# Point mutations in a minibinder against a Chloroflexota response regulator

The target is a DNA-binding response regulator from Chloroflexota.

Target sequence: MLILVVDDEPQIRKLLQIGLSGYGYEVITAADGQEALTSAAQHSPTLIVLDITLGSQPDGLHVCKNLREWSQIPVIILSVMGEEKTKVLALDAGADDYLTKPFGMEELRARIQAVLRRSAMGASGSSSGQIQIGALCVDFVGRRVEVEGQEVHLTPTEYEILRLLASNPGKIITHRMILAQVWGPEYGEMSHYVRLYVSQLRRKLRENPAAGLRYILNEPGVGYRFVDIE

Starting binder sequence: SIFDILDQLERLARQQRNPRIRRRLLREVRRIRRRARAAGIPPSGDDPEPPASNRAKMAAFARELERLYDEIWRLADQ

Co-folded model of the target and the binder:
């Protein structure tokens, strides 16, 4: 598997190249956004690790936007604390996950494996008509939701949020993505609706810390992620 | 509604085994409930679009409730 690492700091590129090569990945590097786009087109890497803050144009956000005009190569963005707005813009533009510096190489490896597993599942075809995660069963054909074998009544809005999240296990779904999909693109500044509906959804799904039952994970300042049990 | 979510948070807080943590979380739930009542937030959960003047208040409460939910989960791992 070939990984493209994009970072403008030479020591970071070397550290990531050595660490990922130690896990058995082939690694190529790019020092800036233009080199990244050229390398992605020329070498067709299996995954791109992209520092969102590059020191020149095109920057990491622009690289992600340009890449998505022609490619579905999975992208993990690297960010530092304080870059929440740029991180959200990159995820909205089609990045698949993020990782906040500083991070351990084992954490990066785990994110790469998770993203590649999700990509392979998408390549094998459509999801089935239902999903089972712990006590939760969602029947997408019948639009039925059961918890512990008991049907749970969701409003149409709550169901559509659940469907969007549960159809994309492990993927970060931003507040804007939820608003656009469930209410329409003109509702993009009403993220408090999303938070309130997710809170109600969690209550109806009987999420419970004492039993360790959590389905919807928070990504603070960004959005949500549905648990990936596989 | 916000008050249904507060009722859930109260139930989850009561499940905490550590009595000091349980008391602190319950105090926080009661504080948020008082502030929501004082702000005139309606108890009905079916208002799909509040007036623009209330959007900032609703956004602040929604963030606060979500943060408290995460804290309950974090403390349950202790």
């Amino acid at each position: 598997m070939l990984i493209l690492v994009v970072d403008d700091e030479p020591q970071i590129r070397k550290l990531l190249q050595i660490g990922l090569s130690g896990y058995g990945y082939e690694v190529i590097t790019a020092a800036d956004g233009q080199e990244a786009l050229t390398s992605a087109a020329q070498h067709s890497p299996t995954l791109i690790v992209l520092d969102i803050t590059l020191g020149s144009q095109p920057d990491g956000l622009h690289v992600c936007k340009n890449l998505r005009e022609w490619s579905q190569i999975p992208v993990i963005i690297l960010s530092v604390m304080g870059e929440e707005k740029t991180k959200v813009l990159a995820l909205d533009a089609g990045a698949d996950d993020y990782l906040t510096k500083p991070f351990g190489m084992e954490e990066l490896r785990a994110r790469i494996q998770a993203v590649l597993r999700r990509s392979a599942m998408g390549a094998s075809g459509s999801s089935s008509g239902q999903i089972q995660i712990g006590a939760l069963c969602v029947d997408f054909v019948g639009r039925r939701v059961e918890v512990e074998g008991q049907e749970v009544h969701l409003t149409p809005t709550e169901y559509e949020i659940l469907r969007l999240l549960a159809s994309n296990p492990g993927k970060i779904i931003t507040h804007r993505m939820i608003l656009a999909q469930v209410w329409g693109p003109e509702y993009g500044e009403m993220s408090h609706y999303v938070r309130l509906y997710v809170s109600q959804l969690r209550r109806k799904l009987r999420e419970n810390p004492a039993a360790g039952l959590r389905y919807i994970l928070n990504e603070p300042g960004v959005g949500y992620r549905f648990v990936d049990i596989e | 509604s916000i008050f249904d979510i507060l009722d859930q948070l109260e139930r989850l807080a009561r499940q905490q085994r550590n009595p000091r943590i349980r008391r602190r979380l319950l105090r926080e739930v009661r504080r948020i409930r008082r502030r929501a009542r004082a702000a005139g937030i309606p108890p009905s959960g079916d208002d799909p679009e509040p007036p623009a003047s209330n959007r900032a208040k609703m956004a602040a409460f929604a963030r606060e409730l979500e943060r408290l939910y995460d804290e309950i989960w974090r403390l349950a791992d202790q």

All structures and outcomes described here are computed predictions, and none reflects a measured affinity.

## 1. A62W

A62W scores far below the starting design. In helix 3 of the binder, A62 sits against target residues H192, R195 and L196. With tryptophan there, no reliable binding mode is predicted, suggesting that this snug site cannot accommodate an indole ring.

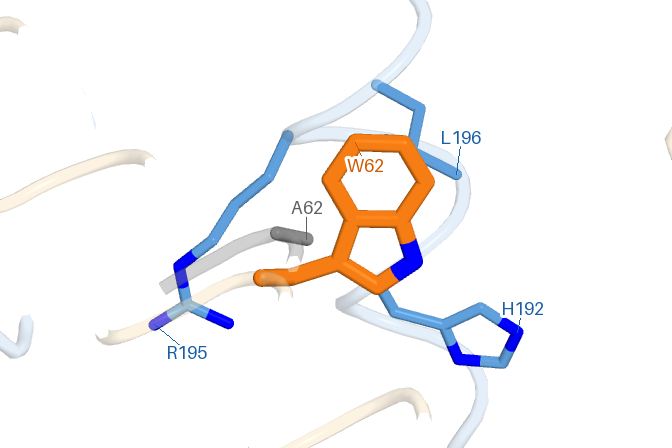
A62W laid onto the earlier pose, with the old side chain gray, the new one orange, and target residues H192, R195 and L196 blue. Here and below, any dashes link polar atoms that lie close in one sampled model; the discussion ignores those that don't recur across predictions.

## 2. D70Y

With D70Y, the modelled interaction gets much weaker than in the starting design. Binder D70, in helix 3, forms a salt bridge with target R214 and a hydrogen bond with N218. The variant cannot be placed with confidence, plausibly because tyrosine removes the complementary charge and adds bulk.

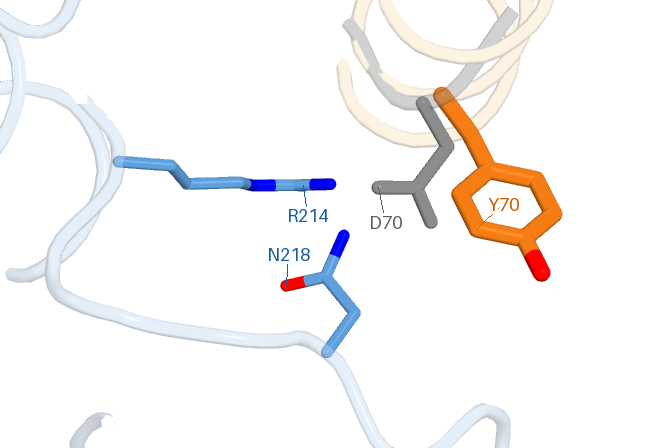
D70Y laid onto the earlier pose, beside target R214 and N218.

## 3. Y69E

Y69E ranks far worse than the starting design. Binder Y69, also in helix 3, lies against target R202 and hydrogen-bonds to E207. The variant yields no convincing complex. Glutamate could in principle pair with the arginine, but it gives up the aromatic surface and may repel E207.

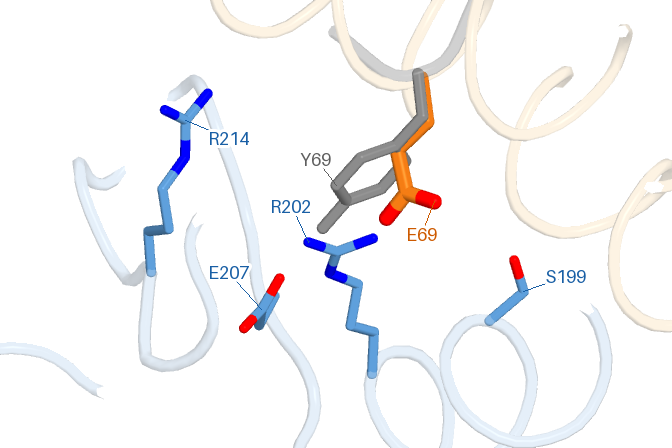
Y69E with target S199, R202, E207 and R214.

## 4. S1N

S1N scores level with the starting design and is not kept. The binder's N-terminal residue only grazes target Q200, whether it is serine or asparagine. Elsewhere, binder R55 trades its contact with target H192 for a hydrogen bond to Y193, and binder A62 loses touch with target R195, to no net effect.

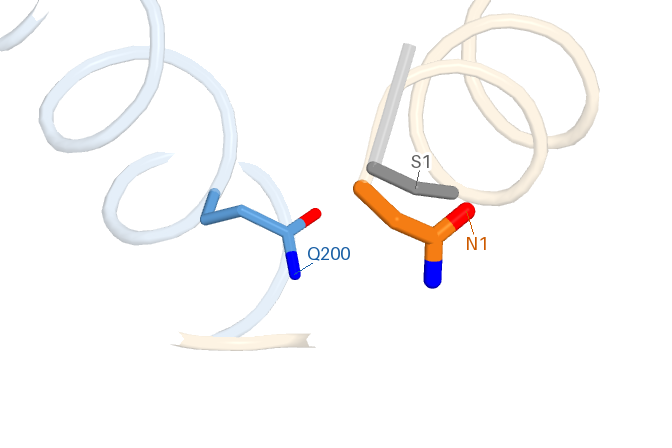
S1N near target Q200.

## 5. Y69D

The Y69D variant is a far poorer predicted binder than the starting design. It removes the tyrosine that engages target R202 and E207, and no dependable pose emerges. Both acidic replacements fare alike, which points to a need for the phenol ring, an intolerance of negative charge, or both.

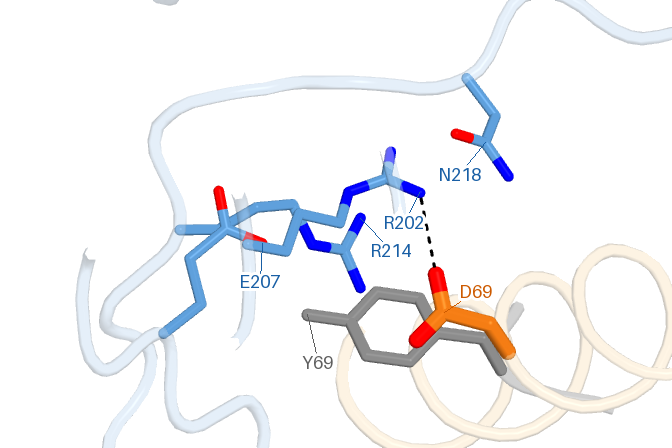
Y69D with target R202, E207, R214 and N218.

## 6. L12P

L12P falls far below the starting design. In binder helix 1, L12 rests against target loop residues N208 and P209, whereas the variant's placement is uncertain. Proline lacks a backbone amide hydrogen, so it probably distorts the helix as well as removing the leucine contacts.

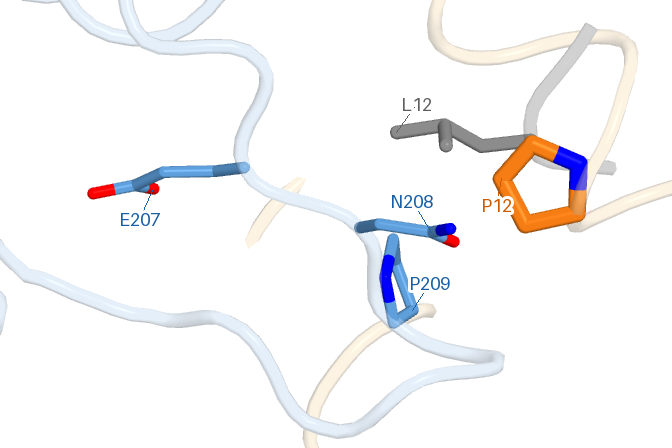
L12P with target E207, N208 and P209.

## 7. A62Y

A62Y ranks worse than the starting design. Where alanine touches target H192, R195 and L196, tyrosine retains only L196, although binder I72 gains a contact with target P209. The penalty is smaller than for tryptophan, but both results suggest that a small side chain lets helix 3 approach the target closely.

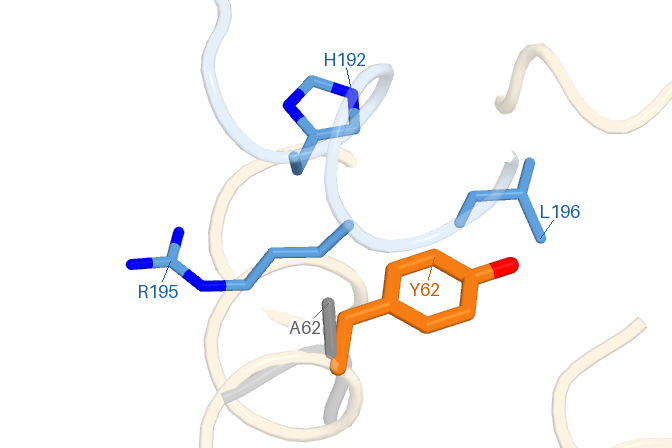
A62Y with target H192, R195 and L196.

## 8. W73D

Relative to the starting design, W73D greatly weakens the modelled interaction. Binder W73, late in helix 3, spreads across target loop residues E207, N208, P209, L213 and R214. Aspartate gives no trustworthy pose, probably because a short, charged group cannot cover this broad surface, even with an arginine nearby.

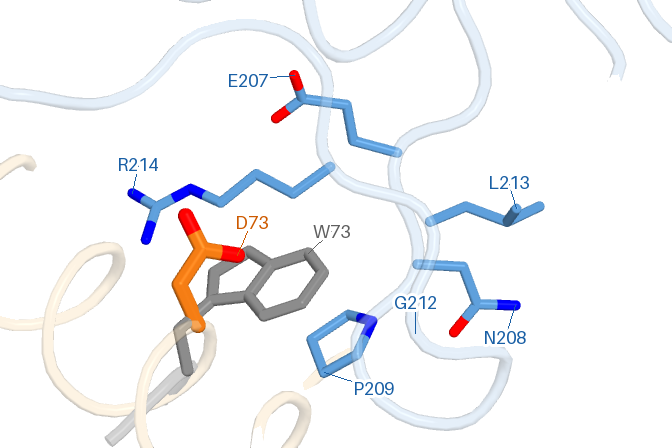
W73D laid onto the earlier pose, with target E207, N208, P209, G212, L213 and R214.

## 9. E66L

E66L scores far below the starting design. From the middle of helix 3, binder E66 forms a salt bridge with target R195, hydrogen-bonds to Y224 and touches N218. Leucine can supply neither polar interaction, which likely explains why the variant has no well-defined position on the target.

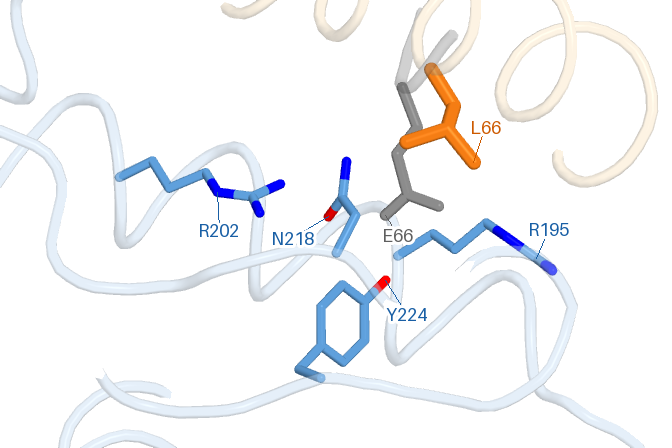
E66L laid onto the earlier pose, with target R195, R202, N218 and Y224.

## 10. R31E

R31E ranks better than the starting design and becomes the current lead. Position 31 lies in binder helix 2, and neither arginine nor glutamate makes a consistent target contact there. The contacts do not explain the gain.

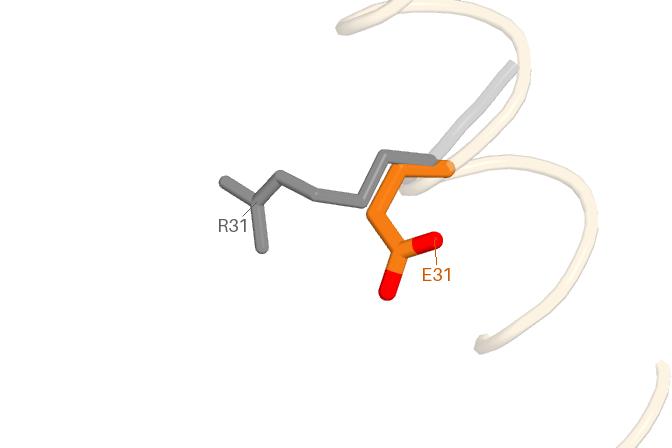
R31E, with no target residue close enough to be drawn.

## 11. Q8W

Adding Q8W to the current lead makes the modelled interaction much stronger. In binder helix 1, Q8 touches only target R203, whereas W8 lies against R202, R203 and E207. A flat indole suits the long side chains and planar charged groups of arginines, a likely source of the gain.

Neighbouring contacts shift too. Binder Q15 gains a hydrogen bond to target N208, binder E66 a salt bridge with target R202, and binder Y69 a contact with target P209. Binder E66 and D70 both lose their packing against target N218. The current lead now carries R31E and Q8W.

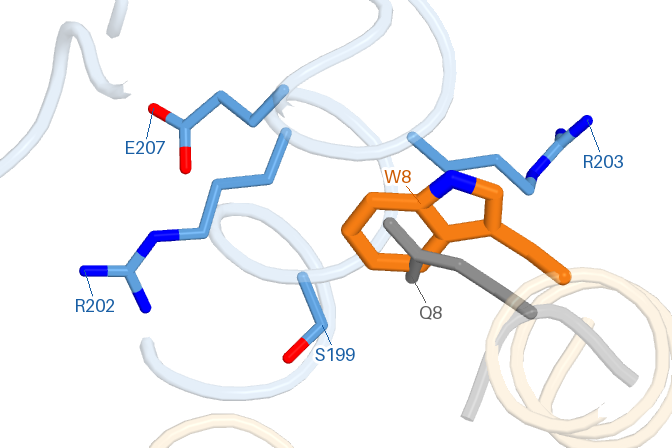
Q8W with target S199, R202, R203 and E207.

## 12. A36V

A36V ranks about even with the current lead and is not retained. This helix 2 position has no persistent target contact with either side chain. Contacts appear elsewhere, including binder I2 against target L196 and a salt bridge from binder D4 to target R203, but bring no predicted benefit.

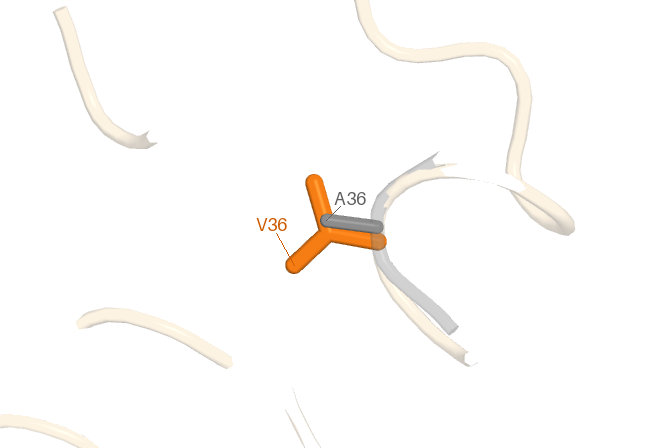
A36V, with no target residue near enough to be shown.

## 13. I5Y

The I5Y variant is a poorer predicted binder than the current lead. Binder I5, in helix 1, meets target S199 and Q200, while tyrosine keeps only S199. Binder L12 and Q15 lose their contacts with target N208, and binder Y69 parts from target P209. Gains such as a backbone hydrogen bond from binder S1 to target Q200 do not compensate. The larger ring may nudge helix 1 away from the target loop.

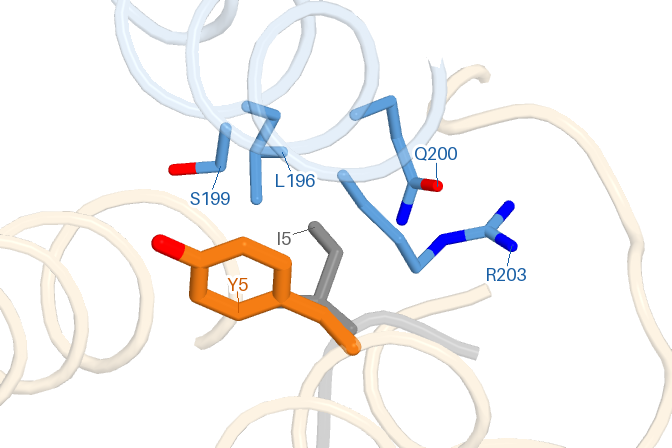
I5Y with target L196, S199, Q200 and R203.

## 14. R63K

R63K leaves the modelled interaction essentially unchanged, so the current lead stands. Binder R63, in helix 3, rests against target R195, bringing two positive charges close together. Lysine keeps the contact without that close approach of charges, suggesting that the repulsion costs little.

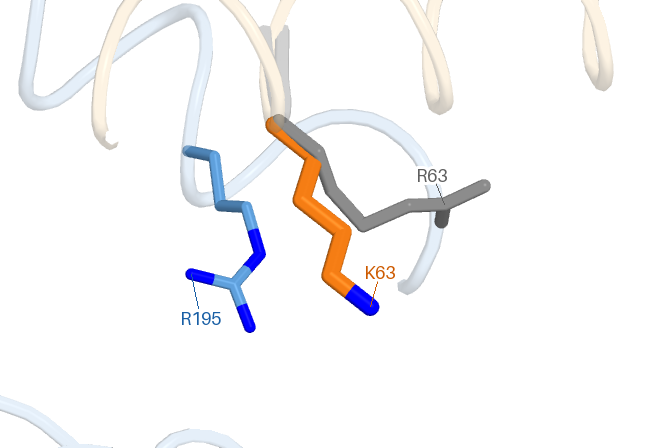
R63K beside target R195.

## 15. P50V

P50V scores on a par with the current lead and is not adopted. Binder loop residue P50 touches target Y193, whereas valine has no lasting contact. Binder Y69 also loses target P209, while binder E66 regains target N218. The proline contact appears dispensable.

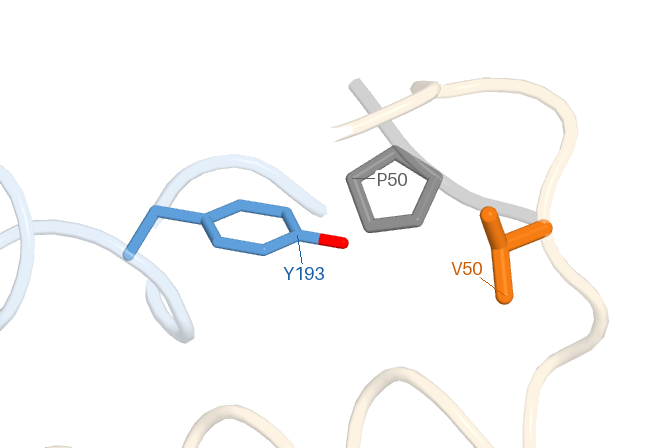
P50V near target Y193.

## 16. D46E

With D46E, the ranking hardly moves, and the current lead is kept. Binder D46, in a loop, only brushes target Q200, and glutamate makes no regular contact. A neutral result fits a charge-preserving mutation at the edge of the interface.

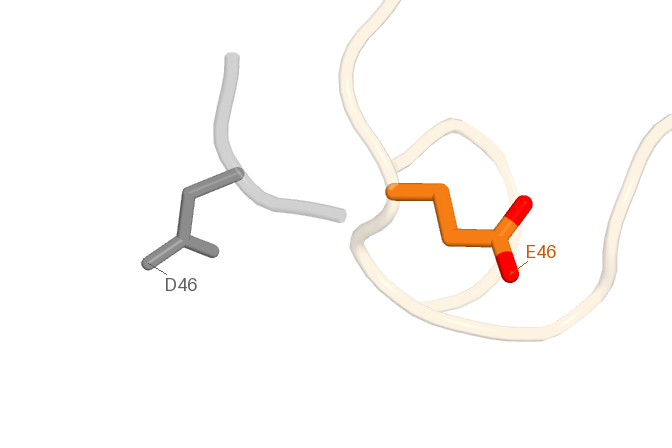
D46E, with the old binder laid onto the new pose and no target residue close enough to be drawn.

## 17. I5F

I5F ranks far worse than the current lead. Like tyrosine, phenylalanine keeps target S199 but loses Q200. Binder L12 and Q15 again lose target N208, and binder Y69 loses target P209, although binder E66 and D70 regain packing against target N218. The shared pattern suggests that aromatic rings fit position 5 less well than branched isoleucine. The contacts do not establish why phenylalanine costs more than tyrosine.

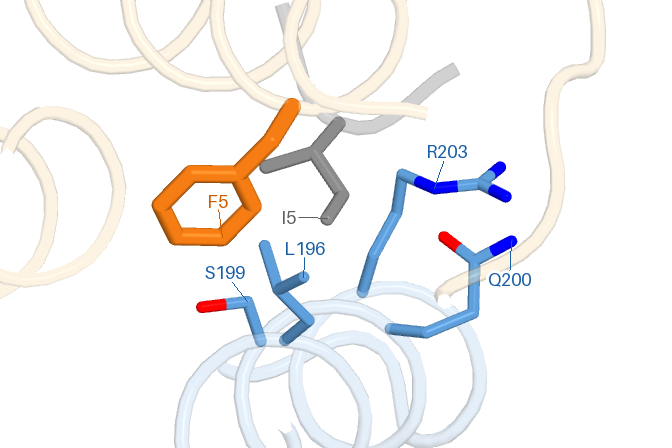
I5F with target L196, S199, Q200 and R203.

## 18. A76L

A76L scores about the same as the current lead and is not carried forward. Near the end of binder helix 3, alanine and leucine both touch target P209. Binder E66 regains target N218, while binder Q15 loses its hydrogen bond to target N208. The site seems to tolerate extra bulk without rewarding it.

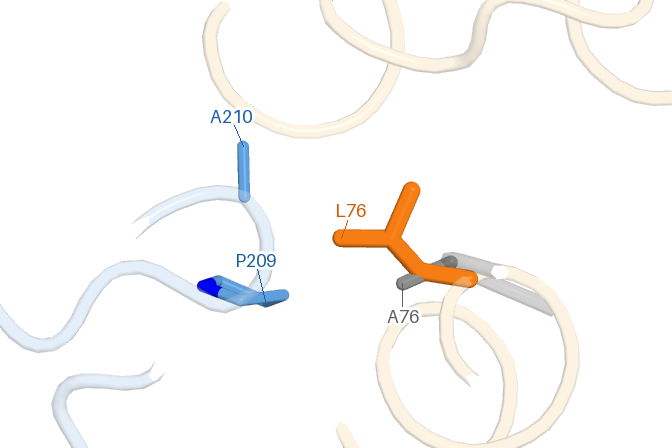
A76L with target P209 and A210.

## Final design and target preferences

The best design combines Q8W and R31E. It ranks far better than the starting design, and its interface is predicted with confidence.

Final binder sequence: SIFDILDWLERLARQQRNPRIRRRLLREVREIRRRARAAGIPPSGDDPEPPASNRAKMAAFARELERLYDEIWRLADQ

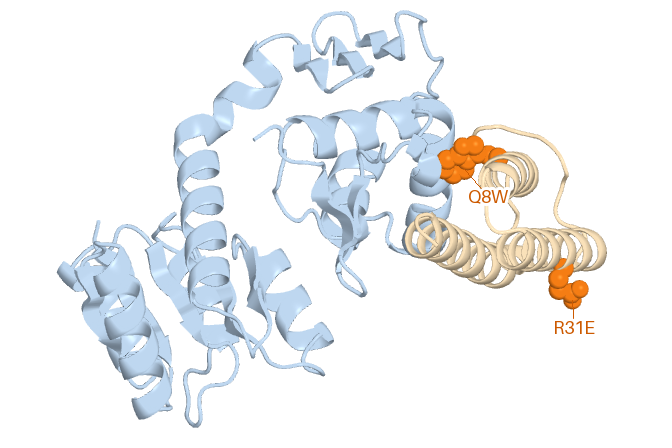
The final complex, with the target pale blue, the binder pale orange, and the Q8W and R31E side chains as orange spheres.

The predictions favor a binder that meets this arginine-rich surface with well-placed acidic and aromatic side chains. On binder helix 3, E66 pairs with target R195 and R202 and hydrogen-bonds to Y224, while binder D70 engages target R214 and N218. Binder Y69 offers a ring to target R202 and P209 and a hydrogen bond to E207, and binder W73 covers target P209, G212, L213 and R214. Every replacement tried at these four positions carries a large predicted penalty.

On binder helix 1, the favored residues are tryptophan at 8, against target R202, R203 and E207; isoleucine at 5, against S199 and Q200; and leucine at 12, against N208 and P209. Binder position 62 appears to need a small side chain such as alanine. Glutamate is preferred to arginine at binder position 31 for reasons the contacts do not reveal, and the single mutations tried at 1, 36, 46, 50, 63 and 76 make little difference.

The predictions disfavor aromatic rings at binder positions 5 and 62, proline at 12, loss of the carboxylate at 66 or 70, and acids at 69 or 73. Neither bulk nor negative charge helps everywhere, and each appears useful at the interface only where the local surface suits it.